Q: What surface of the target does the binder cover?

A: The target is alpha-ribazole phosphatase from Eubacteriales, and the modelled site is a patch of helices and loops, rich in aromatic side chains, with some charged and polar ones. The structures and binding effects here are all computed rather than measured.

Q: The target sequence is: MLKLYLIRHGETDLNKPGIFFGNKDVGLNQIGKKQSEELEKAMDNIELDVIISSPLRRCIETAKGIASRKGLVINVFDELREMDFGLWEGYHYDDVARLYPDEWKKGMEDWRSMHPTNGECFKDFYSRVCNAIRTIIESYDGKNVALITHVGCMRVIVSDLLGLKEEGFWNFYFEHGKYSLLEIEEGHCTIRKINCL

The starting binder, a 123-residue nanobody, is: EVQLVESGGGVVQPGGSLRLSCAASGFSFVNTQNYWYRQAAGIERELIASISTNGKTSYVDSVKGRFTISRDNSENTMYLQMNSLRAEDTGLYYCAAKPGSLVGLASEPFQYWGQGTLVTVSS

Computed backbone of the complex, before any changes:
């Protein structure tokens, strides 16, 4: 059995309503740092064997305290980055609609086909995260794993592991600086905890 | 700052009509799914009507054929036309907006709520 502790990075200054934000490499803000400290304490009584993180600063900064307290290294997986929104990065959706109307119209017709210029198509994002989690499950069976990543990645992971496909993406929301516990055994996933401290 | 402000509530006799308005500020309705809810005293808030980003409407059976939800994107305003009002339609009416799927990929996609407007149907 694999025990997977999914963790959403702490808050950043770009975590604002309506702002597209994925690939920009910003660190934690003051609230995010406090969230990370609270998470470290909440995990003191949880045994961990492995820490895996997205390469982005906000994830690494969230993982650092846990890694230091547990005496573990942070294993970086590039494929656990958030969706890359390309030229939409940092803009409010009203501004994106104005600046990139043809791309916006296509995404309004089918959100799964959206493809920001210089960014990722949603389907490619979904696929790379699914491949990453399958690799992690195969590599760390029998281990207690902390996985620090982004809300989009966590939604893909849970949707895929529960067999909900892309449609399941909207069924889950994960809070900054909290953990959710999945137990995975012989291809079966059970959610034990959601948005815990 | 995001706000939804309802107006148009009031007292009306059974069989009468009212038109509720919901004005949005701080965001645009054009990219959202929109809802009307009502809450009678001592009862949980009930979804009664919705309109999707592409204009598809849906209603609960108790209001179907009597209520019409609509949206004017140029005025950034949503409406609920209520006809053939009944005493059981009395309650506090709330508008709400939720990001559509594409908008929901933007960071922090929460459902926004208005403060409510009171509708009283009495003889």
């Amino acid at each position: 059995m694999l025990k997977l502790y999914l963790i959403r990075h702490g808050e950043t200054d770009l975590n604002k309503p309506g702002i597209f934000f994925g690939n920009k490499d910003v660190g934690l803000n003051q609230i995010g740092k406090k969230q990370s400290e609270e998470l470290e304490k909440a995990m003191d009584n949880i045994e961990l064997d492995v820490i895996i993180s997205s390469p982005l600063r906000r994830c690494i900064e969230t993982a650092k305290g846990i890694a230091s307290r547990k005496g573990l290294v942070i294993n970086v997986f590039d494929e656990l980055r958030e969706m890359d929104f390309g030229l939409w990065e940092g803009y409010h959706y009203d501004d994106v609609a104005r600046l990139y109307p043809d791309e916006w119209k296509k995404g309004m017709e089918d959100w799964r086909s959206m493809h920001p210029t210089n960014g990722e198509c949603f389907k490619d994002f979904y696929s790379r995260v699914c491949n990453a989690i399958r690799t992690i499950i195969e590599s760390y069976d029998g281990k207690n794993v902390a996985l620090i990543t982004h809300v989009g990645c966590m939604r893909v992971i849970v949707s895929d592991l529960l067999g909900l496909k892309e449609e399941g993406f909207w069924n889950f929301y994960f809070e900054h600086g909290k953990y959710s516990l999945l137990e995975i055994e012989e291809g079966h996933c059970t959610i034990r905890k959601i948005n815990c401290l | 700052e995001v706000q939804l402000v309802e107006s148009g509530g009031g007292v009306v006799q059974p069989g009468g009509s009212l038109r509720l308005s919901c004005a949005a500020s701080g965001f645009s309705f054009v990219n959202t799914q929109n809802y009307w809810y009502r809450q009678a005293a001592g009862i949980e808030r009930e979804l009664i009507a919705s309109i999707s980003t592409n204009g598809k409407t849906s209603y609960v059976d108790s209001v179907k054929g009597r209520f019409t939800i609509s949206r004017d994107n140029s005025e950034n305003t949503m409406y609920l036309q209520m006809n053939s009002l009944r005493a059981e339609d009395t309650g506090l009416y709330y508008c709400a907006a939720k990001p559509g799927s594409l908008v929901g990929l933007a960071s922090e996609p929460f459902q926004y709520w208005g403060q409510g407007t009171l509708v009283t149907v009495s003889s």

Numbering runs sequentially along each chain, without an antibody scheme. What does F110L do in the binder's CDR3?

A: It is predicted to be neutral, so the start remains the current lead. Neither design can be placed reliably on the target, which leaves no contacts to compare.

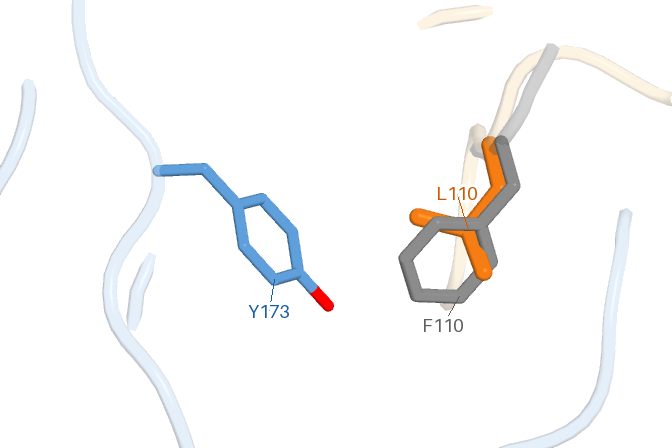
F110L near target Tyr173, with the old side chain gray, the new one orange and target residues blue. In every panel, a dashed line is a polar contact in that particular model; the text goes by what most predictions agree on, which may be fewer bonds.

Q: What about L105F, in the same loop?

A: Predicted affinity is about the same, and leucine stays. The binding geometry is uncertain with either hydrophobic side chain.

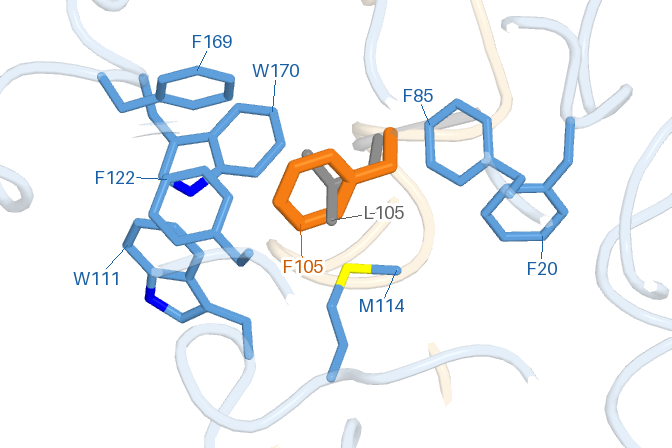
L105F among target residues including Phe122, Phe169 and Trp170.

Q: And S28R, in CDR1?

A: This mutation is also predicted to be neutral and is set aside. It adds length and positive charge, but the binder's position remains unresolved.

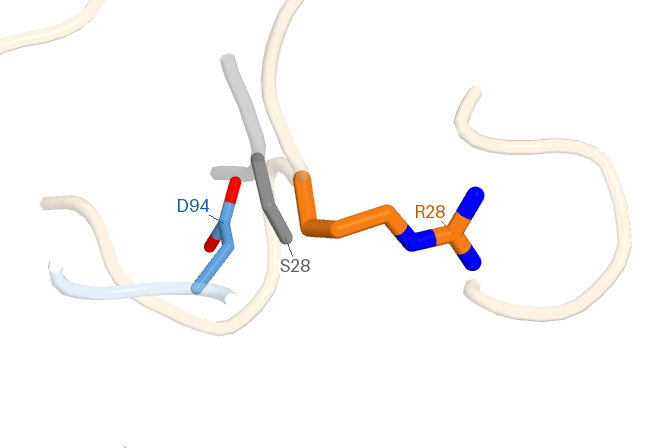
S28R beside target Asp94.

Q: How does L102Q fare in CDR3?

A: It is predicted to weaken binding. Trading a hydrocarbon side chain for a polar amide may sacrifice hydrophobic contact, though neither structure is dependable enough to show that.

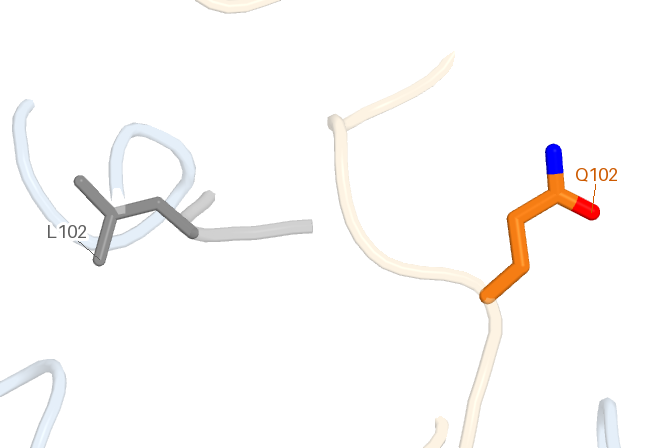
L102Q, with the old binder laid onto the new pose and no target residue close enough to draw.

Q: What happens with G104F?

A: Predicted affinity is lower. A large ring in place of glycine could crowd the interface or restrict CDR3, but there are no trustworthy contacts to tell.

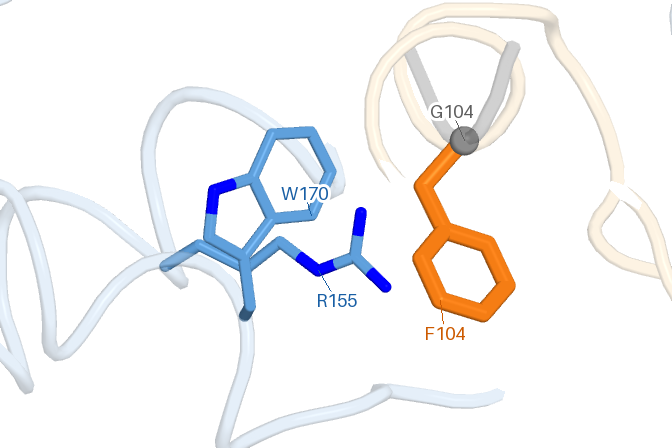
G104F with target Arg155 and Trp170.

Q: And P109W, further along CDR3?

A: Binding is predicted to be essentially unchanged, so proline stays. Replacing its rigid ring with a broad indole leaves the placement uncertain.

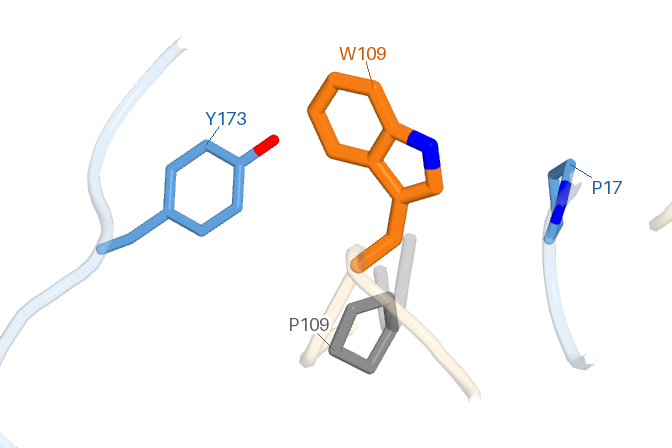
P109W with target Pro17 and Tyr173.

Q: What does L105D do?

A: It is predicted to be deleterious. Aspartate would be costly to bury if this position faces a nonpolar surface, although neither model establishes where it sits.

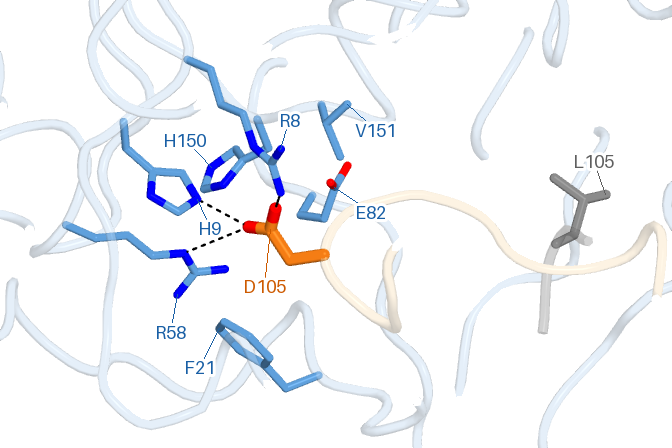
L105D, with the old binder laid onto the new pose and target residues including Arg8, His9 and His150.

Q: How about reversing a CDR3 charge with E108R?

A: The reversal is predicted to weaken binding, and the start is still the current lead. An acid may be preferred here, but these uncertain structures cannot identify a partner for it.

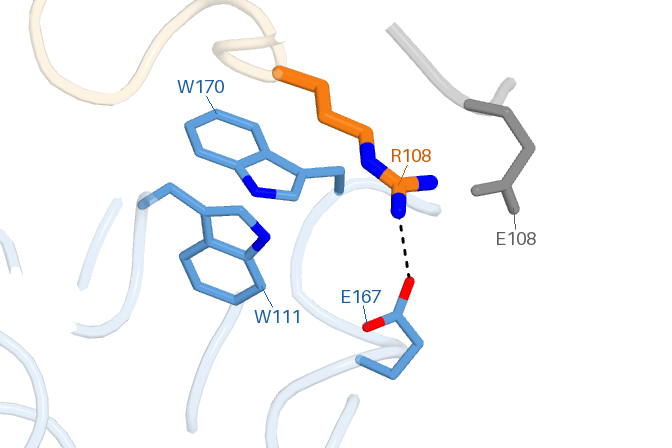
E108R, with the old binder laid onto the new pose, near target Trp111, Glu167 and Trp170.

Q: What about G104A?

A: This is predicted to be beneficial, and the variant becomes the current lead. With glycine the binder has no reliable placement, whereas Ala104 rests against target Trp170. Its methyl group may supply a small hydrophobic contact while limiting the loop's flexibility. Since phenylalanine fares worse than glycine, there is probably room for only a small side chain.

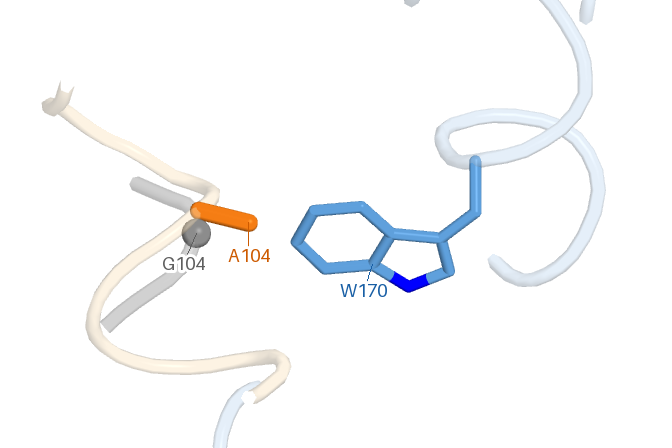
G104A beside target Trp170.

Q: With Ala104 in place, what does L105F do?

A: Now it is predicted to be deleterious, so leucine is kept. In the current lead, Leu105 nestles among target Trp111, Met114, Phe122, Phe169 and Trp170, while with phenylalanine the binder's position becomes uncertain again. This hydrophobic pocket seems to suit leucine's shape better than a rigid ring, and would also disfavor aspartate. The earlier neutral result may mean that the start has little defined fit to lose.

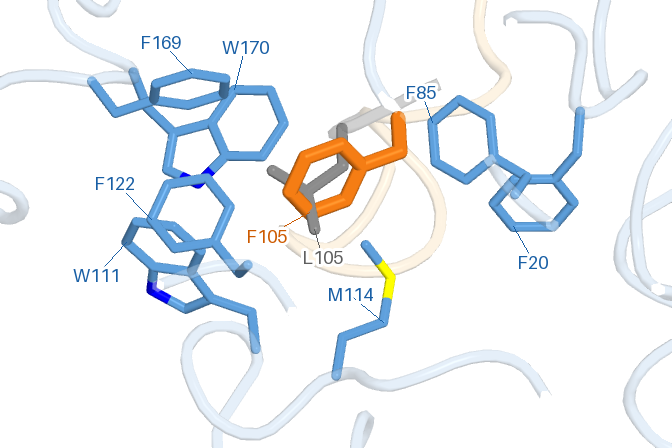
L105F with target residues including Trp111, Met114, Phe122, Phe169 and Trp170.

Q: What is the effect of N31Y, in CDR1?

A: Predicted affinity is much higher, making this variant, which retains Ala104, the current lead. Asn31 contacts target Tyr93, Trp104 and Met108, and hydrogen bonds to that tryptophan. Tyr31 gives up the hydrogen bond but keeps those neighbors and also reaches target Ala97. An aromatic ring probably covers this largely nonpolar helical surface better than a short amide does.

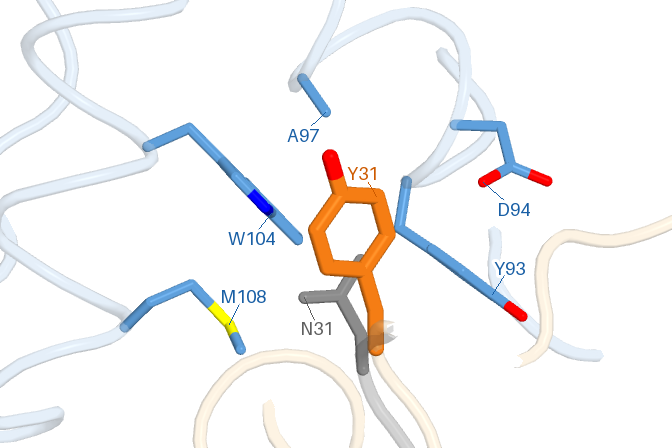
N31Y with target Tyr93, Asp94, Ala97, Trp104 and Met108.

Q: And S101R, in CDR3?

A: It is predicted to strengthen binding, and joins Tyr31 and Ala104 in the current lead. Ser101 lies against target Trp111 and Trp170. Arg101 preserves those contacts and adds a salt bridge to target Glu167, so its long chain and charged tip appear well matched to aromatic rings with an acid nearby. Elsewhere, binder Glu108 gains a hydrogen bond between its backbone and that of target Gly18, which may also contribute.

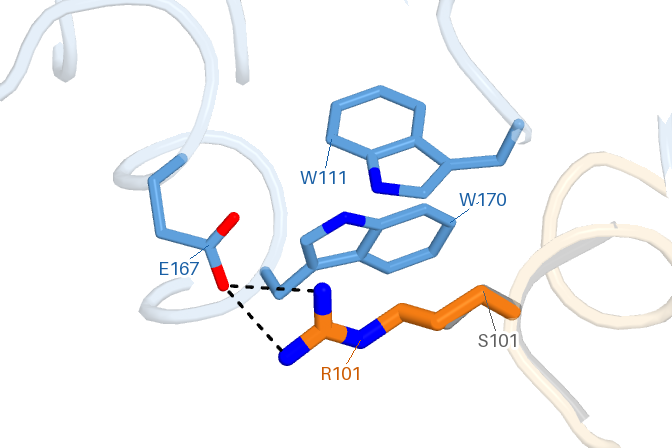
S101R with target Trp111, Glu167 and Trp170.

Q: How does Y31M compare?

A: Predicted affinity is lower, so tyrosine stays. Met31 still meets target Tyr93 and Trp104 but loses Ala97 and Met108. In CDR3, binder Ser107 and Glu108 also lose hydrogen bonds to the target backbone, at Ile19 and Gly18 respectively. Hydrophobicity alone seems insufficient at position 31, where the broad ring may both span the patch and help seat the binder.

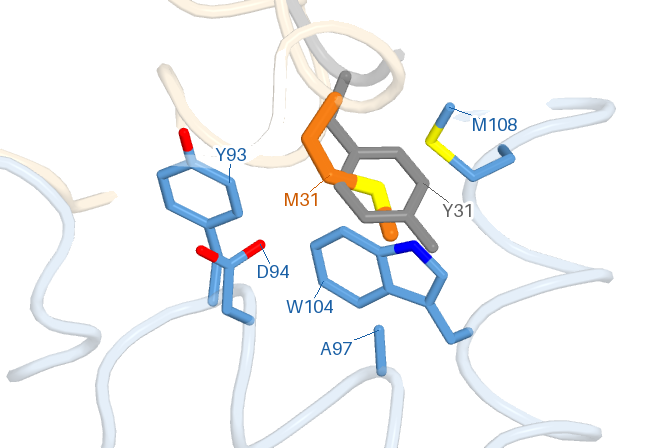
Y31M with target Tyr93, Asp94, Ala97, Trp104 and Met108.

Q: What does E108R do on the current lead?

A: It is again predicted to be deleterious and is dropped. Binder Glu108 forms a salt bridge with target Arg8 and hydrogen bonds with Asn15, Tyr173 and His176, besides its backbone bond to Gly18. Arg108 still lies along target Asn15, Lys16 and Pro17, but all those polar links disappear. Their loss, together with a positive charge brought near target Arg8, plausibly explains the result.

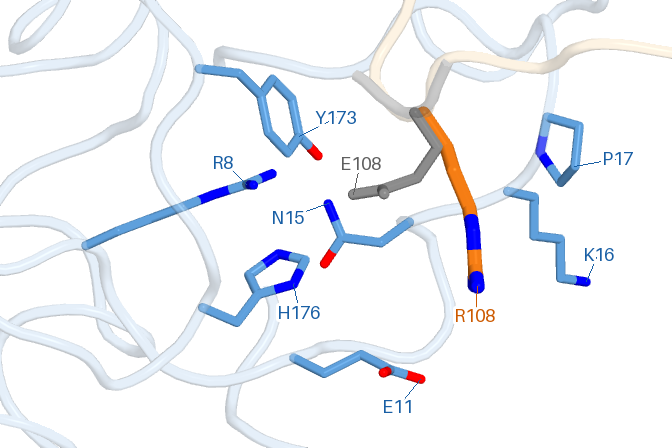
E108R with target residues including Arg8, Asn15, Tyr173 and His176.

Q: What about V30A, in CDR1?

A: The mutation is predicted to be neutral, and valine is retained. Either residue only grazes target Met108, so trimming the side chain probably removes little that matters.

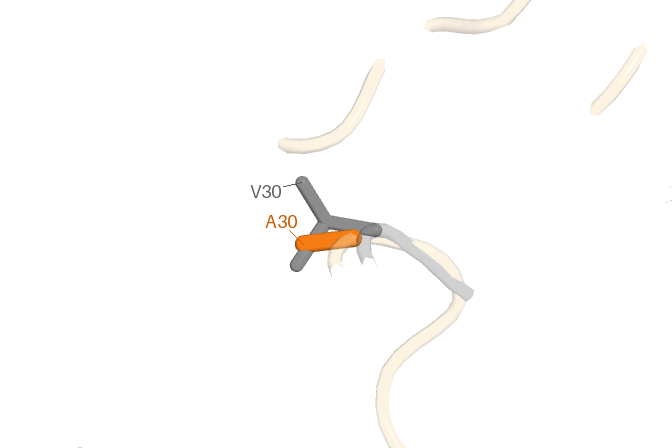
V30A, with no target residue close enough to draw.

Q: And F27N, in the same loop?

A: It is predicted to weaken binding. Phe27 makes only glancing contact with target Tyr93 and Asp94, whereas Asn27 sits against target His92 and hydrogen bonds to it. However, CDR3 contacts change too. Binder Ala106 loses touch with target Gly18 and Ile19, and binder Ser107 gains contact with Gly18 but loses its backbone-to-backbone bond with Ile19. Phe27 may support the binder's loop arrangement, so that a local gain comes at a greater cost elsewhere.

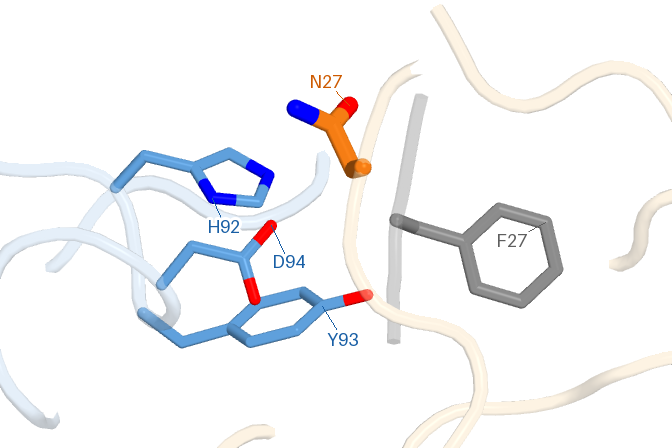
F27N with target His92, Tyr93 and Asp94.

Q: Which design is best overall?

A: The variant carrying N31Y, S101R and G104A, which has a confidently modelled interface and far higher predicted affinity than the start.

Its sequence is: EVQLVESGGGVVQPGGSLRLSCAASGFSFVYTQNYWYRQAAGIERELIASISTNGKTSYVDSVKGRFTISRDNSENTMYLQMNSLRAEDTGLYYCAAKPGRLVALASEPFQYWGQGTLVTVSS

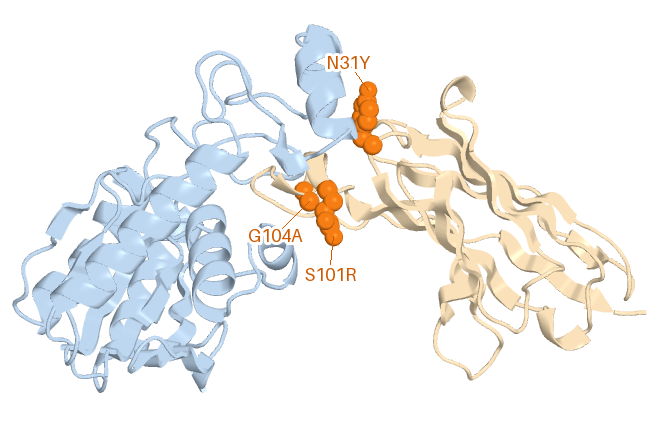
The whole final complex, with the target pale blue, the binder pale orange and side chains that differ from the start as orange spheres.

Q: What does this target want from a binder?

A: The predictions favor an interface carried mainly by CDR3. Its hydrophobic part has Leu105 in the pocket around target Phe122 and Phe169, a small Ala104 against target Trp170, and Leu102 against target Trp88, Trp104 and Met108. Its charges complement the target's, with Arg101 facing Glu167 and Glu108 facing Arg8, while binder Ser107 pairs with the backbone of target Ile19. In CDR1, they favor an aromatic Tyr31 across the helical patch and retaining Phe27 despite its slight contact, whereas position 30 tolerates alanine.

They disfavor a bulky ring at binder position 104, a ring or an acid at 105, a polar amide at 27 or 102, asparagine or methionine at 31, and a positive charge at 108.